# Redesigning a minibinder for a probable Fe(2+)-trafficking protein

The target was a probable Fe(2+)-trafficking protein from Pseudomonadota.

Target sequence: MSRTIFCTFLQREADGQDFQLYPGELGKRIYNEISKEAWAQWQHKQTMLINEKKLSMMNPEHRKLLEQEMVQFLFEGKDVHIEGYTPPEKQ

Starting binder: GLDSPESEKLFEKIMDIIVSSVEEAMKTSSKKETIKILISLVEKLVKKYPDFKMELIFFGKQLAQQLQ

Structure prediction before any mutation:
Amino acid sequence: MSRTIFCTFLQREADGQDFQLYPGELGKRIYNEISKEAWAQWQHKQTMLINEKKLSMMNPEHRKLLEQEMVQFLFEGKDVHIEGYTPPEKQ
Amino acid sequence: GLDSPESEKLFEKIMDIIVSSVEEAMKTSSKKETIKILISLVEKLVKKYPDFKMELIFFGKQLAQQLQ
């Protein structure tokens, strides 16, 4: 059984993740606010970033860069392409 | 909880342990054998740090994908 959450990325109700997959406060926010569907879109974007920028998960600076990109994508509308979605305007 | 600064620092150290072991395995083993070593190490760390189970499994999958 999945949990229903209001997904900040999608701006609608959607199925939440079954578990917290990312550590810390950011991981808790993702668990509470980011749906399975939104997470899958981030995972696809992450793979593209890794390939395009030749990043390694073995490099802690690259992991930090990917974390920054994750926050921008999931919560700040960077490079989001969803039909019918209008991102909140940045202040 | 898992969301404290202490938990984040501990998880970072665990990731460094995984990375160090993978780097050593890569010097002496094939990609396939290195991935097996990675999977075995993740299983051990999940038992030692059950509060990080899903985060460890997730990191292990991402690293294994990149090693292929």

All structures and binding outcomes here were predicted by computer, and none was measured in an experiment.

Step 1. Gln66Ala ranked far worse than the starting design. From the binder's third helix, Gln66 had hydrogen-bonded to the backbone of target Leu55 and Met57 and rested against Ser56 and Met57. Alanine has neither the reach nor the amide for those bonds, which may explain why the variant could not be placed reliably on the target.

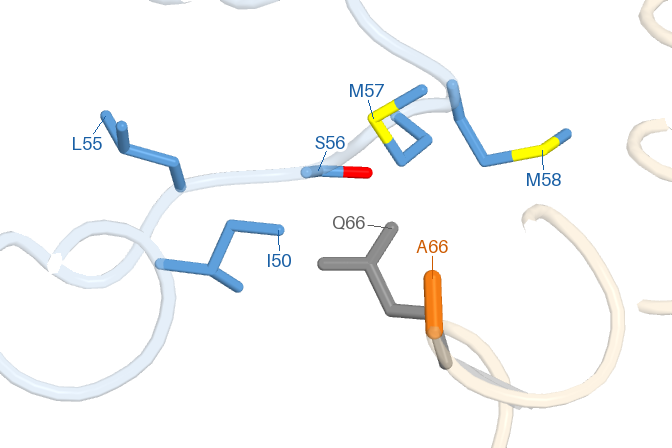
Gln66Ala beside target Leu55, Ser56 and Met57, with the old side chain in gray, the new one in orange and target residues in blue. Here and below, any dashes link polar atoms that lie close in one sampled model; the text goes by what most predictions agree on, which may be fewer bonds.

Step 2. Met15Ala + Leu63Ser was predicted to impair binding. Met15, in the binder's first helix, had leaned on target Arg63, and Leu63, in the third, on target Met58. The variant's position was uncertain. Losing nonpolar surface probably hurt, though the effects of the two changes could not be separated.

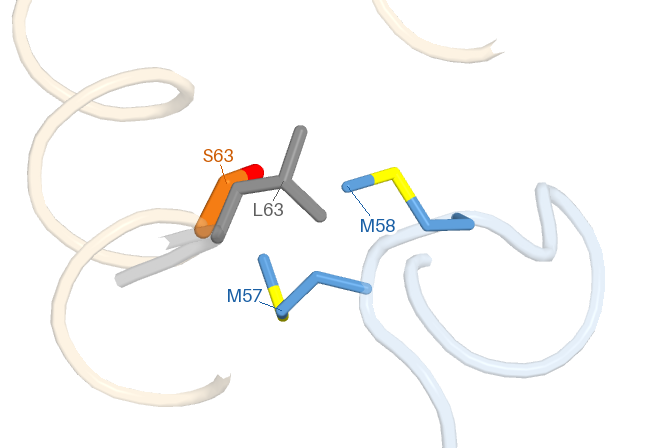
Leu63Ser with target Met57 and Met58.

Step 3. Asp3Glu + Phe58Val scored below the starting design. Asp3, in the binder's opening loop, had formed a salt bridge with target Lys28, while Phe58 in the third helix lay against target Trp39 and Gln43. Glutamate keeps the charge but extends it, and valine gives up a broad aromatic face. With no dependable model of the complex, either could have been responsible.

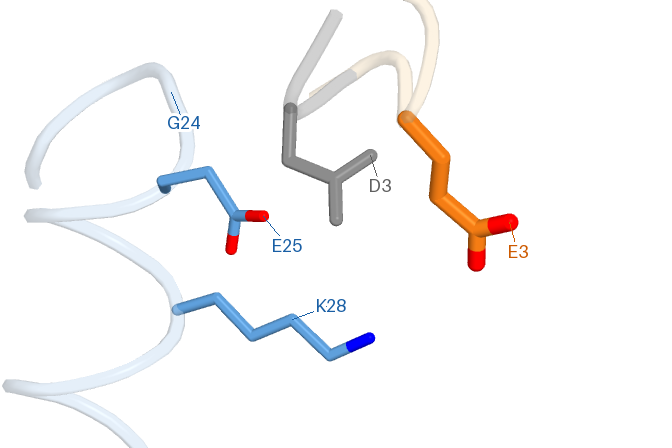
Asp3Glu, overlaid on the earlier design's pose, with target Gly24, Glu25 and Lys28.

Step 4. Glu8Arg was expected to reduce affinity. In the binder's first helix, Glu8 had touched target Gly24 and hydrogen-bonded to the backbone of Glu25. Arginine reverses the charge and replaces a hydrogen-bond acceptor with a donor, plausibly a poor match for that backbone. No clear binding arrangement emerged.

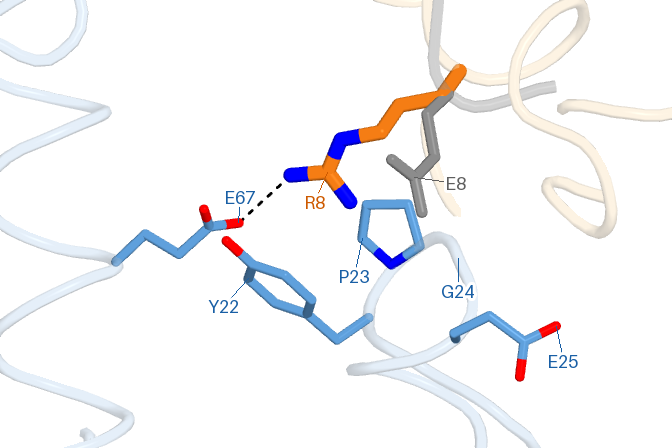
Glu8Arg near target Pro23, Gly24 and Glu25.

Step 5. Asp3Ser + Asp51Glu ranked far below the starting design. Serine could not keep the salt bridge from binder Asp3 to target Lys28, while Asp51, in a binder loop, had made no consistent target contact. The variant's placement was unreliable, and the old contacts did not establish which change caused so large a drop.

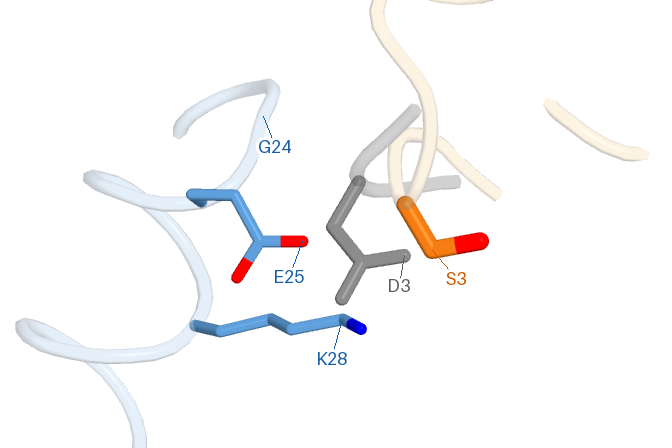
Asp3Ser with target Gly24, Glu25 and Lys28.

Step 6. Met54Gln was predicted to improve binding and gave the new working design. Methionine in the binder's third helix had touched target Phe19 and Leu21, whereas glutamine kept only Phe19. A more polar side chain may suit this spot, but the contacts alone did not explain the gain.

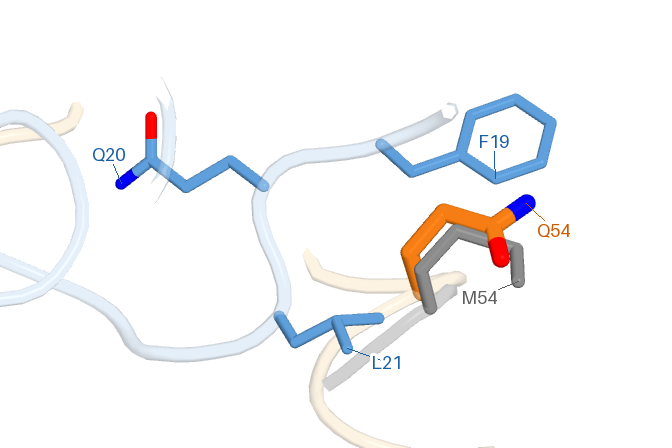
Met54Gln beside target Phe19, Gln20 and Leu21.

Step 7. Glu23Phe was predicted to destabilize the complex severely. Glu23, in the binder's first helix, had rested against target Met58. An aromatic ring can pair well with methionine, yet this variant had no trustworthy fit. The added bulk or the lost charge may have been the problem.

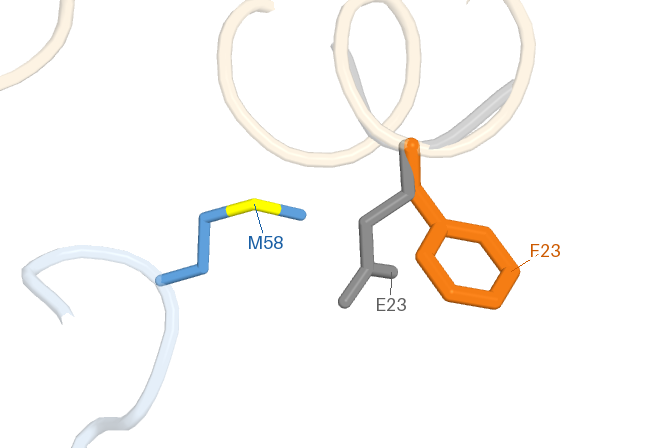
Glu23Phe with target Met58.

Step 8. Asp3Glu + Phe11Ile + Gln62Asn scored far below the working design. There, binder Asp3 had hydrogen-bonded to target Gln20, and Phe11 in the first helix had covered target Pro23. Gln62, in the binder's third helix, had only grazed target Gln43, Gln46 and Met57. Removing the ring or shortening the amide could have loosened the fit, but the new contacts were too uncertain to tell.

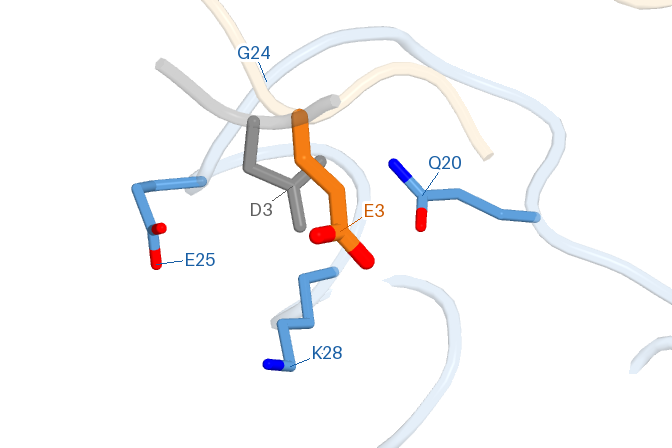
Asp3Glu among target Gln20, Gly24, Glu25 and Lys28.

Step 9. Asp3Ser alone ranked about level with the working design and was not kept. The binder lost its hydrogen bond to target Gln20, but serine lay against target Gly24 and Glu25 and made a backbone-to-backbone bond with the latter. Aspartate thus looked dispensable here. That cast suspicion on Asp51Glu or the combination in step 5, although that binder still had Met54.

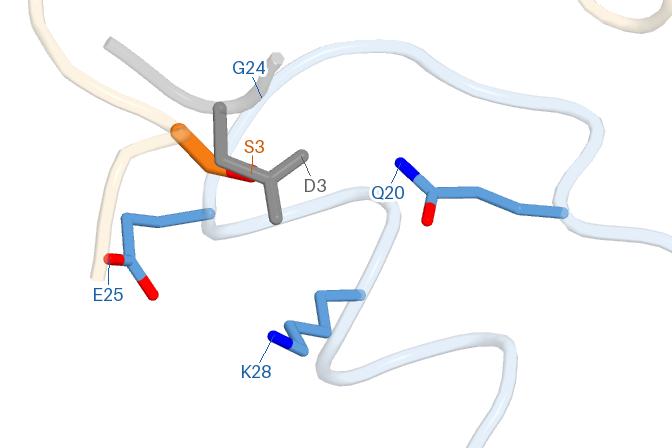
Asp3Ser among target Gln20, Gly24, Glu25 and Lys28.

Step 10. Glu12Leu + Val22Pro + Phe58Lys was expected to reduce affinity sharply. In the binder's first helix, Glu12 had formed a salt bridge with target Arg63, and Val22 had touched target Met58. Binder Phe58 had nestled among target Leu21, Tyr22, Trp39 and Gln43. No convincing complex emerged, and each change was a plausible cause: leucine cannot form a salt bridge, proline can disrupt a helix, and lysine brings charge to a largely nonpolar patch.

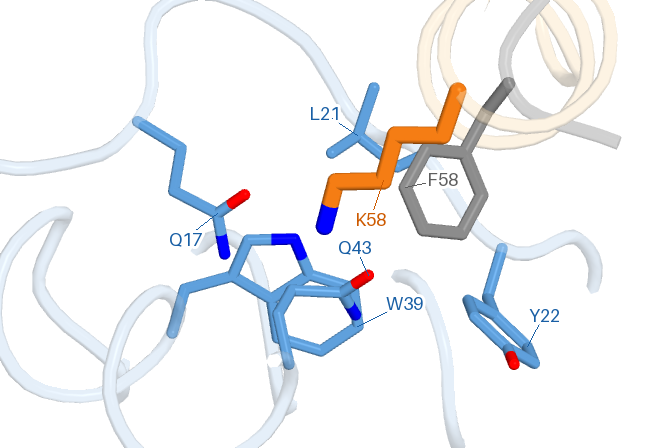
Phe58Lys, overlaid on the earlier design's pose, with target Leu21, Tyr22, Trp39 and Gln43.

Step 11. Gln62Leu ranked far worse than the working design. Binder Gln62 had only brushed target Gln43, Gln46 and Met57, so its contacts hardly explained why leucine left the binder without a well-defined position. It had hydrogen-bonded to target Gln46 in the starting design, however, suggesting that its polar tip mattered.

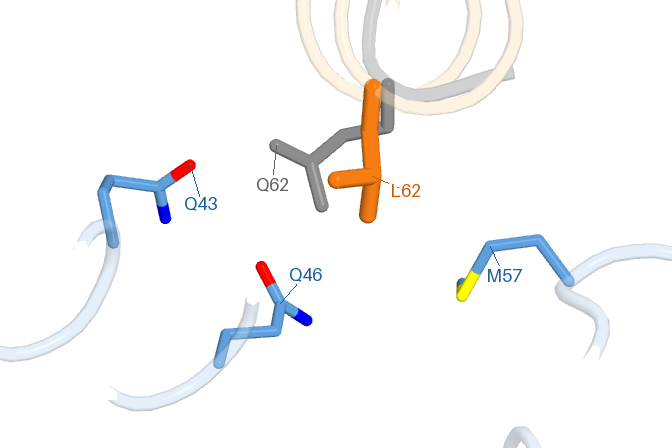
Gln62Leu beside target Gln43, Gln46 and Met57.

Step 12. Phe11Tyr + Phe58His scored above the working design, and both changes were carried forward. Binder Tyr11 sat on target Pro23 as phenylalanine had. Binder His58 kept target Leu21 and Trp39 but gave up Tyr22 and Gln43. Both changes preserved a flat ring while adding polarity, though the contacts did not reveal which one helped.

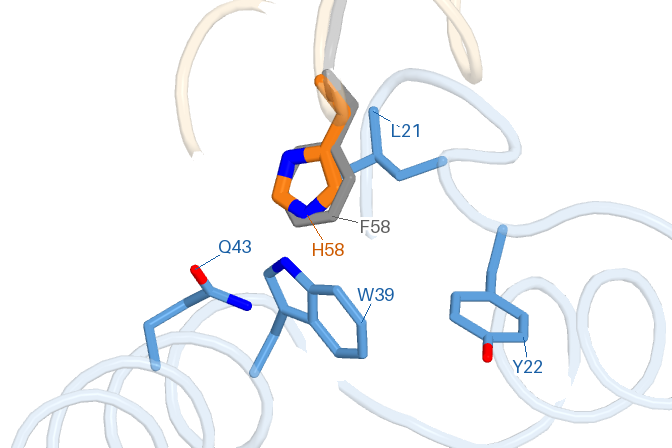
Phe58His with target Leu21, Tyr22, Trp39 and Gln43.

Step 13. Glu55Pro was predicted to stabilize the complex and joined the working design. Glutamate had touched target Leu21, Tyr22 and Pro23, and proline retained only Leu21. The binder's opening loop also shifted: Leu2 picked up target Gln20 and Pro23, while Asp3 hydrogen-bonded to target Gln20 and left Gly24 and the like-charged Glu25. Proline is often tolerated near the start of a helix, and it may have steadied the binder's third helix here.

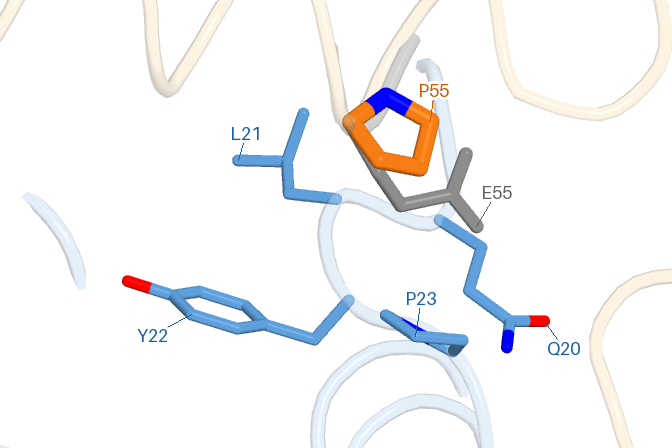
Glu55Pro beside target Leu21, Tyr22 and Pro23.

Step 14. With Glu8Ile + Gln62Val, binding was predicted to be greatly impaired. Binder Ile8 kept target Gly24 but lost Pro23, and binder Val62 kept target Met57 but lost the hydrogen bond to Gln46. Elsewhere, binder Glu12 and His58 parted from target Arg63 and Leu21, respectively. The result echoed steps 4 and 11 without singling out either change.

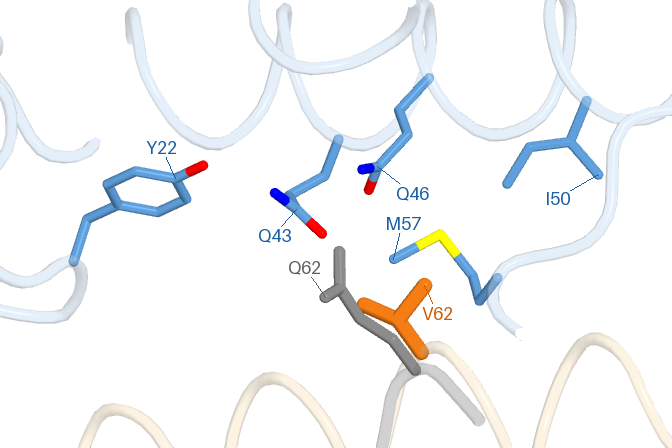
Gln62Val with target Gln43, Gln46, Ile50 and Met57.

Step 15. Asp3Gln + Met26Ile + Phe52Met left the ranking essentially unchanged, so the working design stayed. Binder Gln3 preserved the hydrogen bond to target Gln20 and reached Lys28, while Ile26 in the first helix still met target Met58. In a binder loop, Met52 lost phenylalanine's faint touch on target Pro23. Added packing by binder Met15 and Pro55 brought no net benefit.

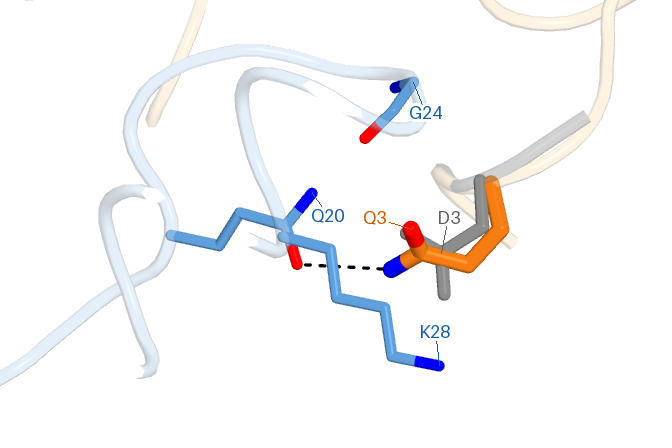
Asp3Gln near target Gln20, Gly24 and Lys28.

Step 16. Met15Gln scored about the same as the working design and was set aside. Both side chains only skimmed target Arg63, which may be why the swap was tolerated. Binder Glu12 lost its salt bridge to that arginine, and binder Leu63 its contact with target Met58, at no evident cost.

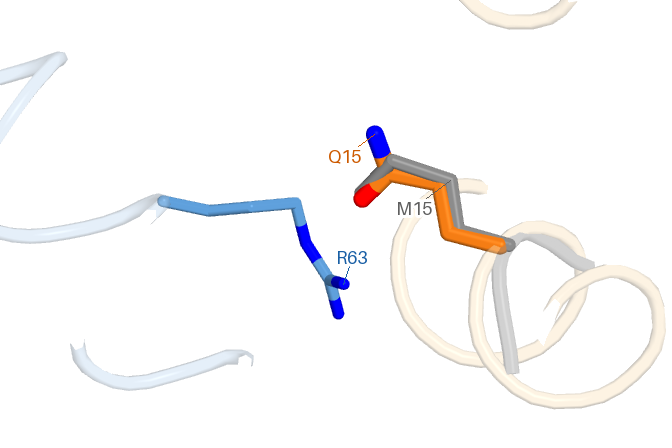
Met15Gln with target Arg63.

Step 17. Met26Leu was expected to leave affinity much as it was, and it was not retained. Leucine made lighter contact with target Met58 than methionine had. The salt bridge from binder Glu12 to target Arg63 disappeared again, perhaps harmlessly because binder Asp16 still paired with that arginine.

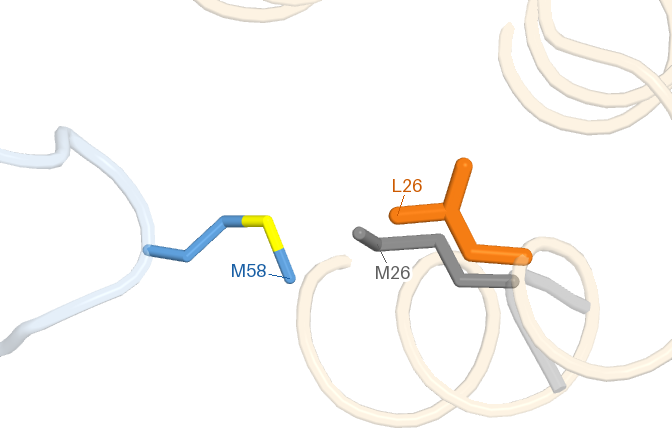
Met26Leu beside target Met58.

Step 18. Tyr11Phe + Asp16Glu + Gln54His was expected to enhance affinity and became the working design. Each position kept its target partner: Phe11 lay on Pro23, Glu16 in the first helix formed a salt bridge with Arg63, and His54 met Phe19. Binder Pro55 also gained contact with target Tyr22. A longer acid or ring-to-ring packing may have helped, but no change was tested alone. The return to phenylalanine suggested that tyrosine's hydroxyl was unnecessary.

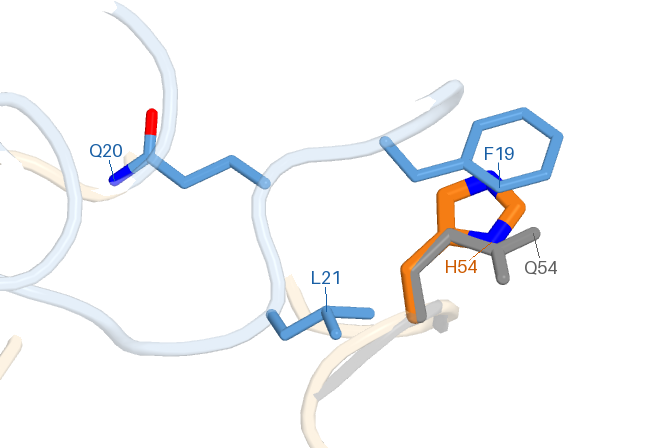
Gln54His with target Phe19, Gln20 and Leu21.

The design from step 18 was the best overall and ranked far better than the start, with a confidently predicted interface. It carried Asp16Glu + Met54His + Glu55Pro + Phe58His.

Final binder: GLDSPESEKLFEKIMEIIVSSVEEAMKTSSKKETIKILISLVEKLVKKYPDFKHPLIHFGKQLAQQLQ

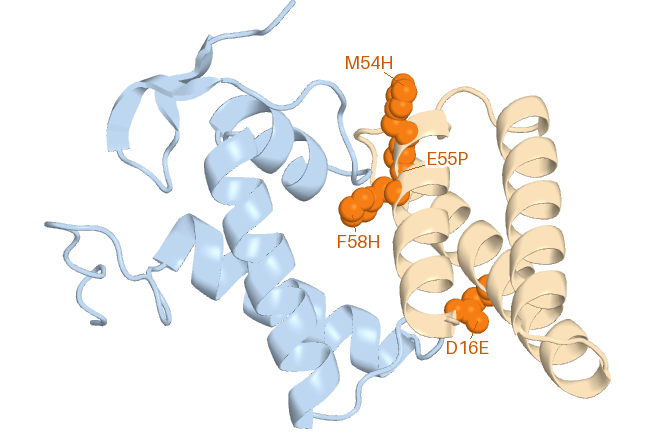
The final complex, with the target in pale blue, the binder in pale orange and side chains that differ from the start as orange spheres.

Against the target's loop from Phe19 to Pro23 and nearby Trp39, the predictions favored rings on the binder: phenylalanine or tyrosine at 11, proline at 55, and histidine at 54 and 58, though both histidines arrived alongside other changes. They also favored glutamines at binder positions 62 and 66, hydrogen-bonding to target Gln46 and to the backbone of Leu55 and Met57. Target Arg63 was met by acids at binder positions 12 and 16, with the bridge from 12 apparently expendable. Target Met58 lay against the binder's nonpolar residues 19, 22, 26 and 63, together with Glu23.

Binder positions 3, 15 and 26 tolerated some variation. The predictions argued most directly against alanine at 66, leucine at 62, phenylalanine at 23 and arginine at 8. Less certainly, because they came in combinations, they disfavored removing the ring at 11 or 58, placing serine at 63 and putting proline within the first helix.